Designing a nanobody against a Nonomuraea luciferase family protein

The target is a luciferase family protein from Nonomuraea, and the sequence shown may be a single domain of it.

Target sequence: MASPQSASLERRASSLGQAVRHLQSWPSLTLIPTAAGAVFTSDGHEIVRLTGRSTARLHLTGPVIERLENALNACTHLDPESERGWVAISVETPLDLELFLALVSVAIKANDR

The binder is a nanobody of 120 residues, starting from this sequence: QVQLVESGGGLVQAGGSLRLSCAASGSIFSISAMGWYRQAPGKQREVVATSIPEIANLYADSVKGRFTISRDNDKNTVDLQMNNLKPEDTADYYCRANVDISPSTSRDYWGQGTQVTVSS

This is the structural model for those sequences.
């Protein structure tokens, strides 16, 4: 069995990794390195923070979080962050990926002026 | 609890190469973003390269095409291969890991640094 971590071996894409590939094709988003990992920005606004292989943070904004409160509370893969307007999401399954992409679209619109 | 140890710095002529290595605790290595940062005298620390496991390797514009970040899971190291070095690459280079403690809390771990000097 080949080691998944060898530079000479085919890289295995995680669900978050697959999502990131989709987001890189979106014309409104730019992926840049940060001290904690990486961030997708739209018109200078931070939209998605990436710090590990399965969890991302989304800038939904306060008004969106308030509007979606019941749906967000019902989802076991979304956690409110202490930083206002941000939520954490675990992206480990194909269903998580679909939800994540939908929420990124919401976040982009919420940060559009 | 997390320890990061850099090595591989030194003096090199412009156009030369160096390879930096950062050894990390095994428990965080496979899941956490790790990266290389640098600080030139009198300047603020800046990101050079970051590796998010299974997601992406990213570089500052100033080093793209010259530097390569890679992970070695057998040695629990994150390495920075630096080619075609320029005098402006002179700095103290630091390894960093950002570890999520909870959804709202993270901790930064930094190494002691390794000095790189590029002479003309």
């Amino acid at each position: 069995m080949a080691s998944p971590q060898s530079a000479s071996l085919e890289r295995r894409a995680s669900s978050l990794g697959q999502a990131v590939r989709h987001l890189q094709s979106w014309p409104s988003l730019t992926l840049i390195p940060t001290a904690a990992g990486a961030v997708f920005t739209s018109d200078g606004h931070e939209i998605v923070r990436l710090t590990g292989r399965s969890t991302a943070r989304l800038h939904l904004t306060g008004p969106v979080i308030e509007r979606l409160e019941n749906a967000l509370n019902a989802c076991t893969h979304l956690d409110p962050e202490s930083e206002r307007g941000w939520v954490a999401i675990s992206v480990e399954t194909p269903l998580d990926l679909e939800l994540f992409l939908a929420l990124v679209s919401v976040a982009i619109k919420a940060n559009d002026r | 609890q997390v320890q990061l140890v850099e090595s591989g710095g030194g003096l090199v002529q412009a156009g030369g190469s160096l390879r930096l290595s950062c050894a990390a605790s095994g428990s965080i290595f496979s899941i956490s973003a790790m990266g290389w940062y640098r600080q030139a005298p009198g300047k603020q620390r800046e990101v050079v390269a970051t590796s998010i496991p299974e997601i992406a390797n990213l570089y500052a514009d100033s080093v793209k095409g010259r530097f390569t970040i890679s992970r070695d899971n057998d040695k629990n190291t994150v390495d920075l291969q630096m080619n075609n070095l320029k005098p402006e690459d002179t700095a103290d280079y630091y390894c960093r890991a950002n570890v999520d403690i909870s959804p709202s809390t993270s901790r930064d771990y930094w190494g002691q640094g390794t000095q790189v000097t590029v002479s003309s």

Numbering runs sequentially along each chain and follows no antibody scheme. Every structure and binding outcome here is a computational prediction, not a measured result.

The site on the target includes a helix bearing Leu16 and Val20, a stretch of strand and loop from Leu31 to Ala38, and another from Leu50 to Arg53. The starting nanobody meets it with framework residues and all three binding loops, CDR1 to CDR3. Each mutant is made from the best design so far, the current lead. Mutations come in threes, so the role of any one is an inference.

1. The binder changes serine 30 to glycine in CDR1, leucine 58 to valine in CDR2 and proline 103 to alanine in CDR3. Ser30 grazes target Arg53, Leu58 rests on target Leu31, Pro33 and Ala38, and the Pro103 backbone hydrogen-bonds to target Arg57. By the model's reckoning, this mutant is a stronger binder than the starting design. Val58 keeps leucine's partners and adds target Ile32, although binder Ile31 loses its backbone hydrogen bond to target Arg53, and binder Asp100 its salt bridge to target Arg57. The shorter side chain may sit more snugly against the strand. All three mutations are carried forward.

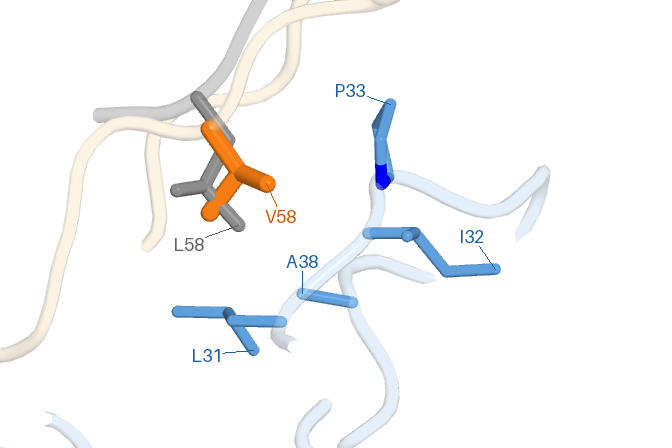
Leucine 58 to valine beside target Leu31, Ile32, Pro33 and Ala38, with the old side chain gray, the new one orange and target residues blue. The close-ups each come from a single predicted structure, whose polar contacts are dashed; the text counts only contacts that most of the models share.

2. This mutant changes serine 32 to threonine, alanine 56 to valine and valine 58 to tryptophan. Ser32 in CDR1 brushes target Thr51, Ala56 in CDR2 brushes target Val20 and Leu31, and Val58 lies along the target strand around Ile32. Relative to the current lead, the mutations are predicted to weaken association greatly. The model finds no reliable placement for the binder, perhaps because the extra bulk crowds CDR2 against the target.

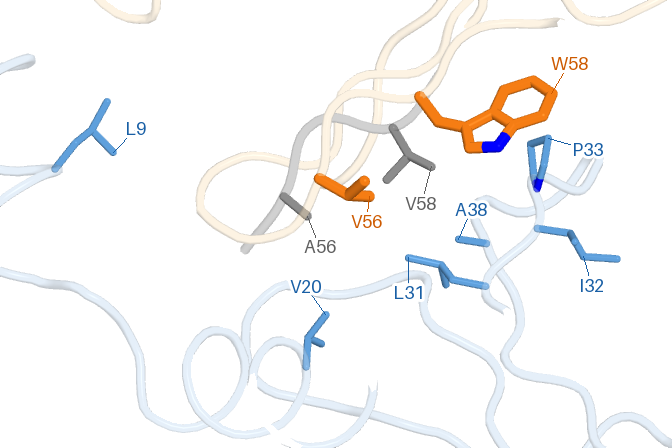
Valine 58 to tryptophan and alanine 56 to valine, with target Val20, Leu31, Pro33 and Ala38.

3. The mutations are glycine 30 to serine and, in CDR3, aspartate 100 to glutamate and serine 104 to arginine. Gly30 grazes target Arg53, Asp100 hydrogen-bonds to target Thr51, and Ser104 has no lasting partner. When you put these into the binder, predicted affinity holds about level, and the current lead stays. Glu100 preserves the hydrogen bond, while Arg104 only skims target Pro80 and Glu81. Binder Ile31 and Ala33 lose contacts, which suggests some tolerance in this part of the interface.

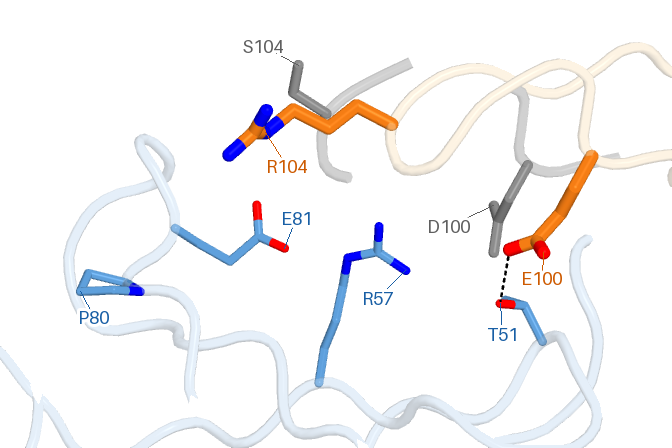
Serine 104 to arginine and aspartate 100 to glutamate, with target Thr51, Arg57, Pro80 and Glu81.

4. Glycine 30 to serine is combined with asparagine 98 to isoleucine and alanine 103 to proline. Asn98 in CDR3 leans on target Ala36, Gly30 lightly touches target Arg53, and Ala103 skims target Arg57 and Asp79. Given these mutations, the model expects greatly diminished binding compared with the current lead. No dependable complex emerges. Since the other two mutations restore starting residues, suspicion falls on Ile98, which replaces a polar amide with a branched hydrocarbon.

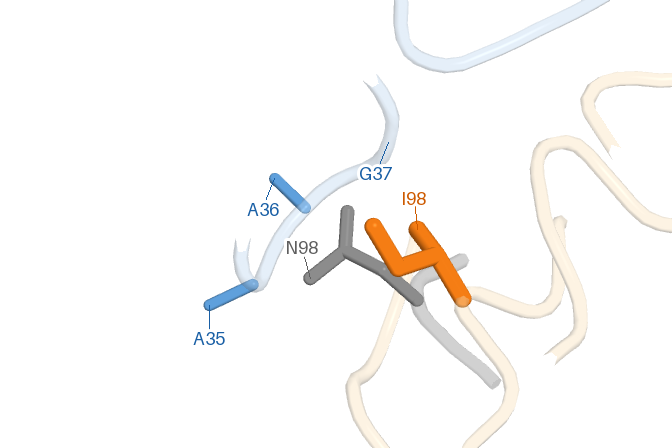
Asparagine 98 to isoleucine, overlaid on the current lead's pose, with target Ala35, Ala36 and Gly37.

5. Here the binder changes isoleucine 55 to tyrosine and tyrosine 59 to asparagine in CDR2, and serine 102 to phenylalanine in CDR3. Ile55 sits against target Leu16, Val20 and Arg53, Tyr59 grazes target Pro33, and Ser102 has no consistent contact. By the model's reckoning, the mutant is a far weaker binder than the current lead. Tyr55 adds target Gly17 and Gly52, hydrogen-bonding to the latter's backbone, but binder Ile52 and Val58 lose their packing against target Ala38. The large ring may gain contacts at its neighbours' expense.

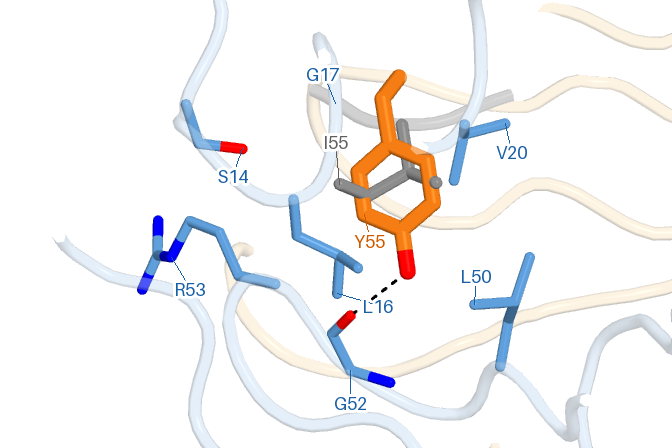
Isoleucine 55 to tyrosine, with target Leu16, Gly17, Val20, Gly52 and Arg53.

6. The mutations are proline 53 to lysine, valine 58 to leucine and alanine 103 to arginine. Pro53 in CDR2 brushes target Arg53, Val58 covers target Leu31 to Pro33 and Ala38, and Ala103 skims target Arg57 and Asp79. Relative to the current lead, these weaken the modelled association. The binder docks differently, with Leu58 on target Leu95, Glu98 and Leu99, and the Arg103 backbone hydrogen-bonded to target Asn70. The move may reflect a poorer fit at the original site.

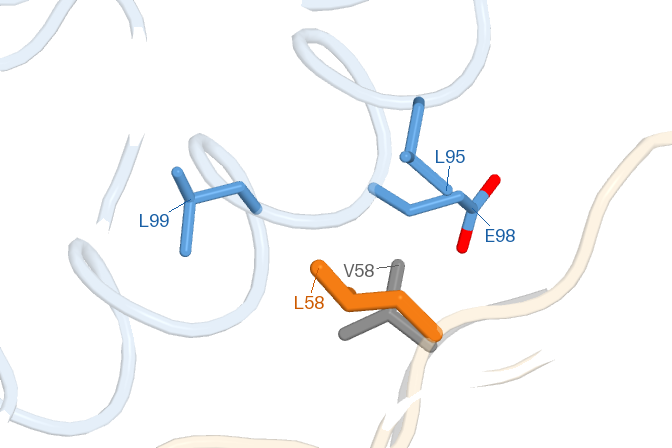
Valine 58 to leucine, with the current lead overlaid on the mutant's pose beside target Leu95, Glu98 and Leu99.

7. This mutant changes serine 32 to alanine, proline 53 to histidine and serine 102 to tyrosine. Ser32 and Pro53 just reach target Thr51 and Arg53 respectively, and Ser102 has no regular partner. When you put these into the binder, predicted affinity falls far below the current lead's. The binder cannot be placed with confidence, and such light original contacts do not explain the loss. Proline's rigid ring may help shape CDR2.

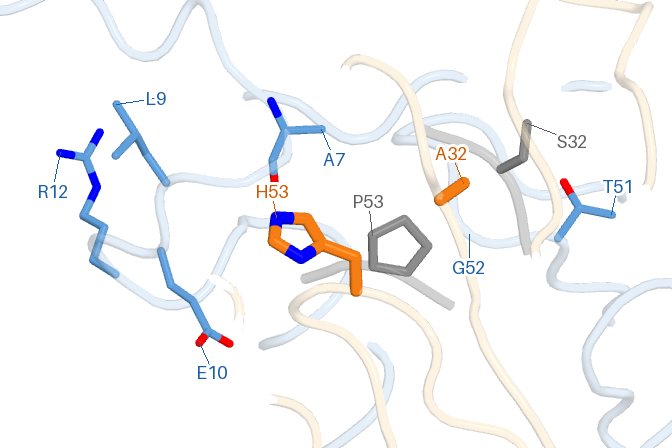
Proline 53 to histidine and serine 32 to alanine, with target Arg12, Thr51 and Gly52.

8. The binder changes isoleucine 31 to leucine, isoleucine 55 to valine and tyrosine 59 to phenylalanine. Ile31 leans on target Arg53, Ile55 meets target Leu16, Val20 and Arg53, and Tyr59 grazes target Pro33. Given these mutations, the model expects improved binding over the current lead. Val55 keeps isoleucine's partners and adds target Gly17, and the backbone of binder Glu54 gains a hydrogen bond to target Ser14. Binder Leu31 and Asn98 now lack steady contacts. A smaller residue at 55 plausibly lets CDR2 approach the helix. All three mutations pass into the new current lead.

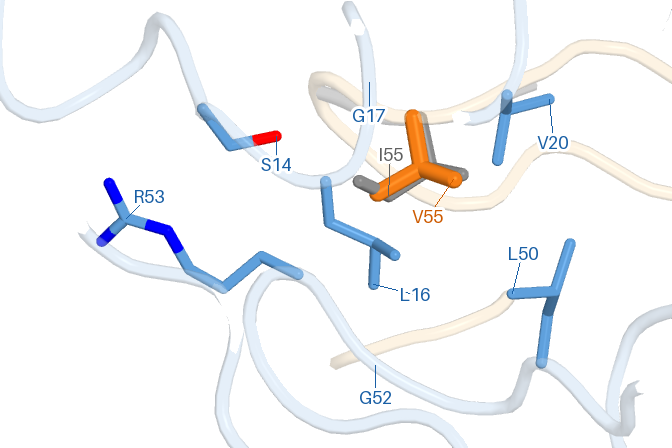
Isoleucine 55 to valine, with target Ser14, Leu16, Gly17, Val20 and Arg53.

9. The mutations, all in CDR2, are isoleucine 52 to glutamine, valine 55 to glutamate and valine 58 to leucine. Ile52 rests on target Gly37, Leu50 and Gly52, Val55 on the target helix, and Val58 on the strand around target Ile32. By the model's reckoning, this is a much weaker binder than the current lead. No trustworthy pose results. Burying an amide and a charge against largely nonpolar surface probably strips them of water with little return.

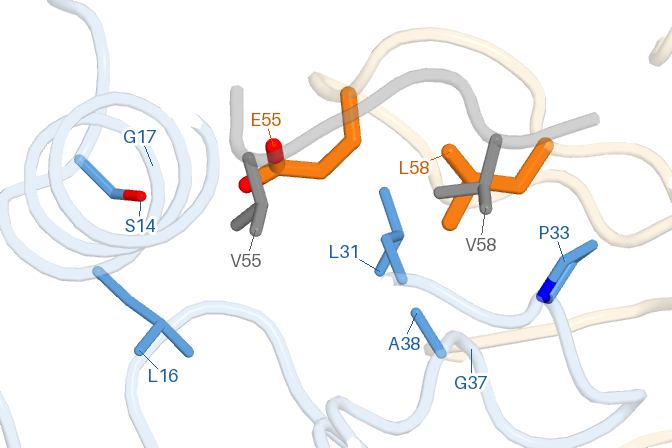
Valine 55 to glutamate and valine 58 to leucine, with target Leu16, Gly17, Leu31 and Pro33.

10. Proline 53 to serine comes with valine 55 to isoleucine and asparagine 98 to arginine. Pro53 brushes target Arg53, Val55 contacts that residue and the helix, and Asn98 has no lasting partner. Relative to the current lead, the computed association weakens sharply. Arg98 lies against target Ala36 and hydrogen-bonds to its backbone, but framework Tyr37 and Val47 lose packing against target Ala35 and Thr34 respectively. Ile55 loses target Gly17 and Arg53. The long arginine may push the target loop off the framework.

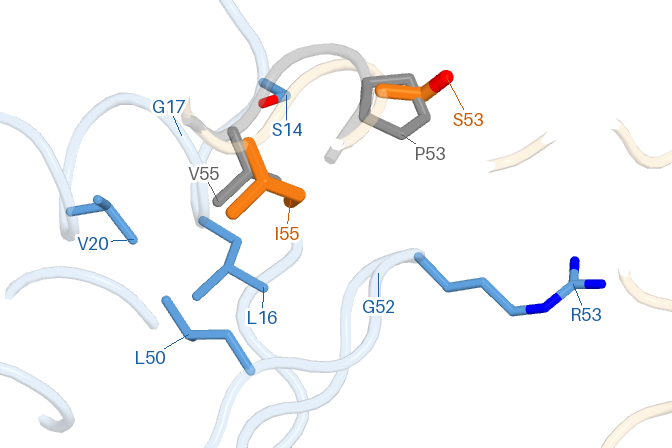
Valine 55 to isoleucine and proline 53 to serine, with target Leu16, Val20, Gly52 and Arg53.

11. This mutant changes isoleucine 52 to lysine, valine 55 to threonine and asparagine 98 to aspartate. Ile52 and Val55 cover the surface around target Leu50, Leu16 and Val20, while Asn98 makes no consistent contact. When you put these into the binder, predicted affinity drops steeply from the current lead's. The model settles on no reliable complex. Threonine has nearly valine's shape but adds a hydroxyl, and lysine adds a charge, so polarity is a likely culprit.

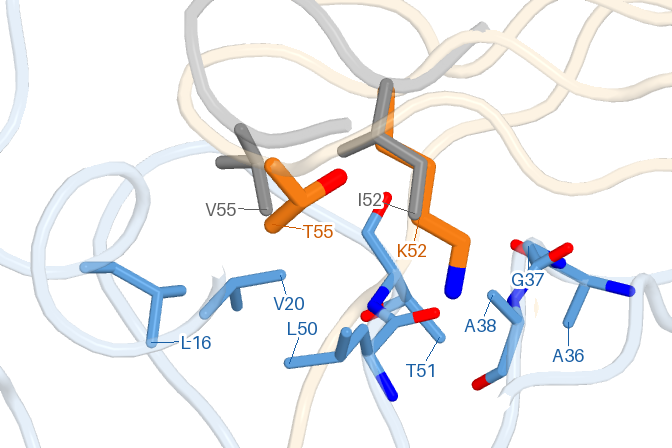
Valine 55 to threonine and isoleucine 52 to lysine, overlaid on the current lead's pose, with target Leu16, Val20, Gly37 and Leu50.

12. The mutations are serine 32 to threonine, alanine 56 to phenylalanine and phenylalanine 59 to tryptophan. The old residues lightly touch target Thr51, Val20 and Pro33 respectively. Given these mutations, the model expects binding far below the current lead's. Phe56 settles on target Gly37, Ala38 and Leu50, while binder Ile52 shifts from target Gly37 and Leu50 to Thr51 and Arg53. Binder Glu54 loses its salt bridge with target Arg53. The ring at 56 seems to displace a neighbour that already fills this space.

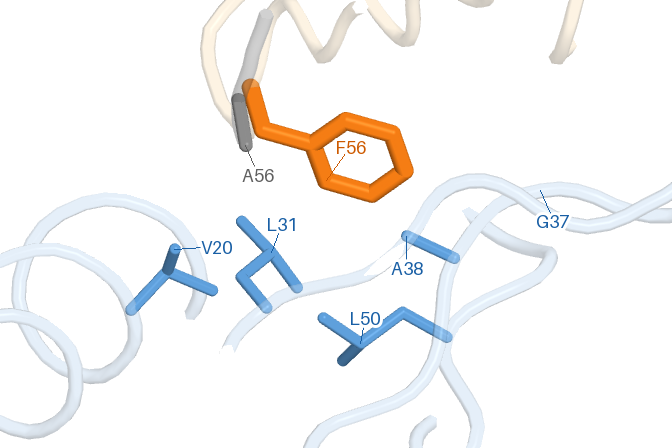
Alanine 56 to phenylalanine, with target Val20, Gly37, Ala38 and Leu50.

13. The binder changes alanine 56 to tryptophan, valine 58 to leucine and phenylalanine 59 to isoleucine. Ala56 skims target Val20, Val58 covers target Leu31 to Pro33 and Ala38, and Phe59 grazes target Pro33. By the model's reckoning, the mutant binds far more weakly than the current lead. Its placement is uncertain, but the result agrees with there being little room at 56.

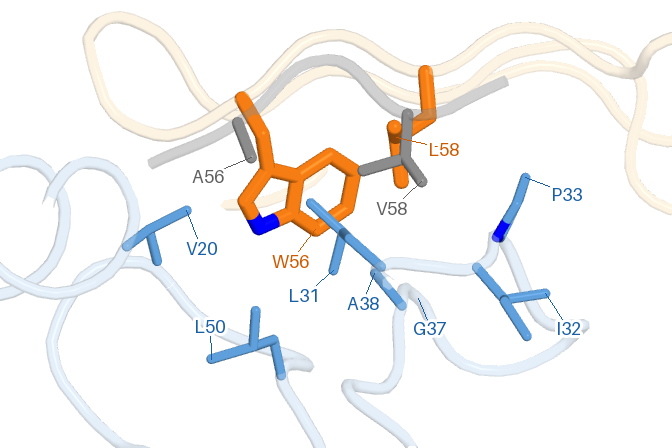
Valine 58 to leucine and alanine 56 to tryptophan, with target Val20, Leu31, Pro33 and Ala38.

14. Alanine 33 to aspartate, in CDR1, joins valine 55 to isoleucine and phenylalanine 59 to valine. Ala33 brushes target Ala36, Gly37 and Thr51, Val55 meets the target helix and Arg53, and Phe59 skims target Pro33. Relative to the current lead, these greatly weaken the predicted association. Ile55 retains only target Leu16 and Val20, and binder Glu54 loses its salt bridge. Asp33 lightly touches uncharged target residues, which probably do little to offset its charge.

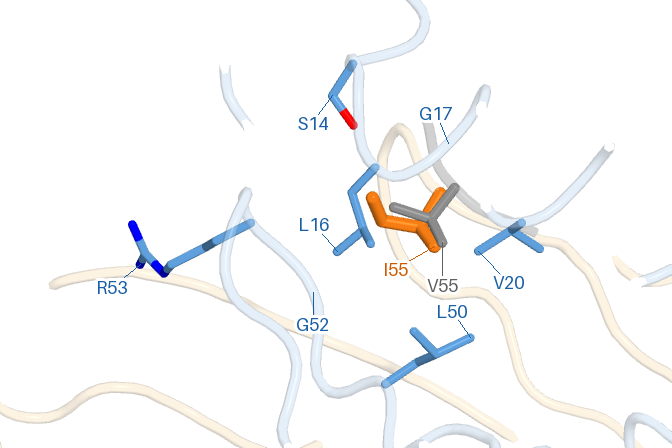
Valine 55 to isoleucine, with target Leu16, Gly17, Val20 and Arg53.

15. The mutations are serine 32 to alanine, isoleucine 52 to asparagine and valine 55 to isoleucine. Ser32 grazes target Thr51, Ile52 rests on target Gly37, Leu50 and Gly52, and Val55 sits against the target helix. When you put these into the binder, expected affinity falls far below the current lead's. No convincing pose is found. As with glutamine and lysine, a polar side chain at 52 probably suits this nonpolar patch poorly.

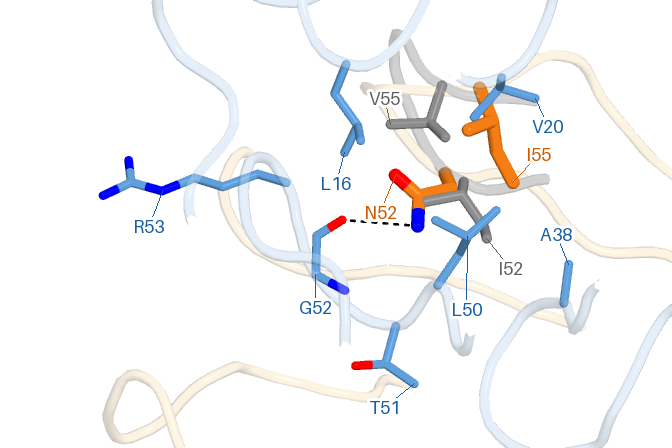
Valine 55 to isoleucine and isoleucine 52 to asparagine, with target Leu16, Val20, Leu50 and Gly52.

16. This mutant changes valine 55 to isoleucine, valine 58 to leucine and asparagine 98 to serine. The valines touch the target helix and strand, including Gly17 and Ile32, and Asn98 has no regular partner. Given these mutations, the model expects greatly diminished binding compared with the current lead. Ile55 loses target Gly17, Leu58 loses target Ile32, and Ser98 only brushes target Ala36. Although binder Ser32 and Ile52 gain contacts, those that arrived with the valines are gone, suggesting that the smaller side chains fit more closely.

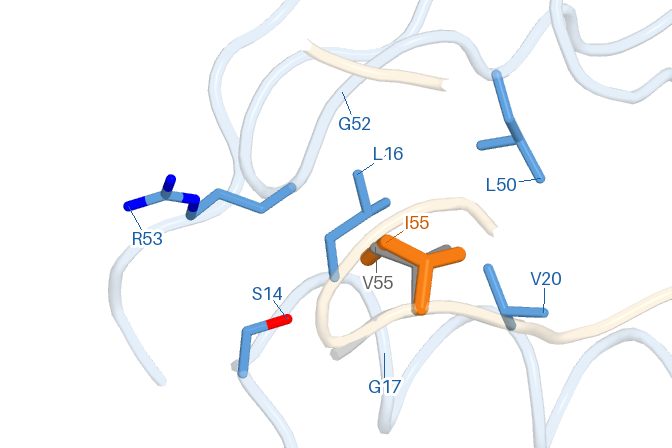
Valine 55 to isoleucine, with target Ser14, Leu16, Gly17 and Val20.

The best design overall is mutant 8. It carries serine 30 to glycine, isoleucine 31 to leucine, isoleucine 55 to valine, leucine 58 to valine, tyrosine 59 to phenylalanine and proline 103 to alanine. It is predicted to bind far better than the start, with moderate confidence in the modelled interface.

Final sequence: QVQLVESGGGLVQAGGSLRLSCAASGSIFGLSAMGWYRQAPGKQREVVATSIPEVANVFADSVKGRFTISRDNDKNTVDLQMNNLKPEDTADYYCRANVDISASTSRDYWGQGTQVTVSS

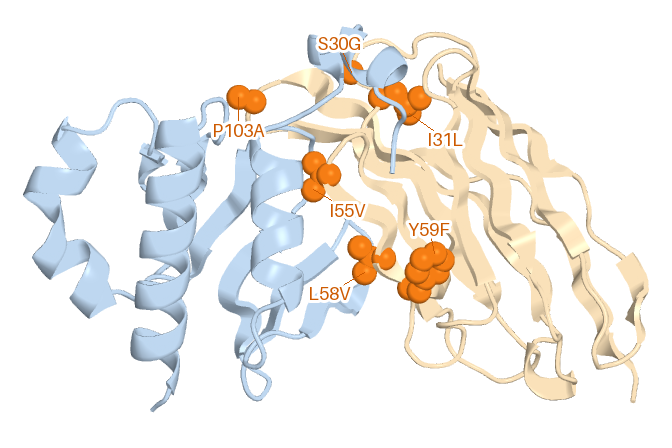
The whole final complex, with the target pale blue, the binder pale orange and side chains that differ from the start as orange spheres.

The predictions favor a compact, hydrophobic CDR2 face: Ile52 against target Gly37, Leu50 and Gly52, Val55 against the helix, and Val58 along target Leu31 to Pro33. Beside these, binder Glu54 supplies a negative charge for target Arg53 and a backbone hydrogen bond to target Ser14. Binder Tyr37, Val47, Thr50 and Arg96 hold the target stretch from Pro33 to Gly37, with the tyrosine and arginine hydrogen-bonding to the backbone of target Ala35. These four and Glu54 are never mutated, so their importance is inferred from contacts alone.

The predictions disfavor polar or charged residues at binder positions 52 and 55, side chains larger than valine at 55 and 58, and added bulk at 56. They also favor keeping binder Ser32, Pro53 and Asn98, despite their sparse contacts. No mutation is tested alone, so these remain trends, but they point to small nonpolar side chains that fit closely and leave their neighbours in place.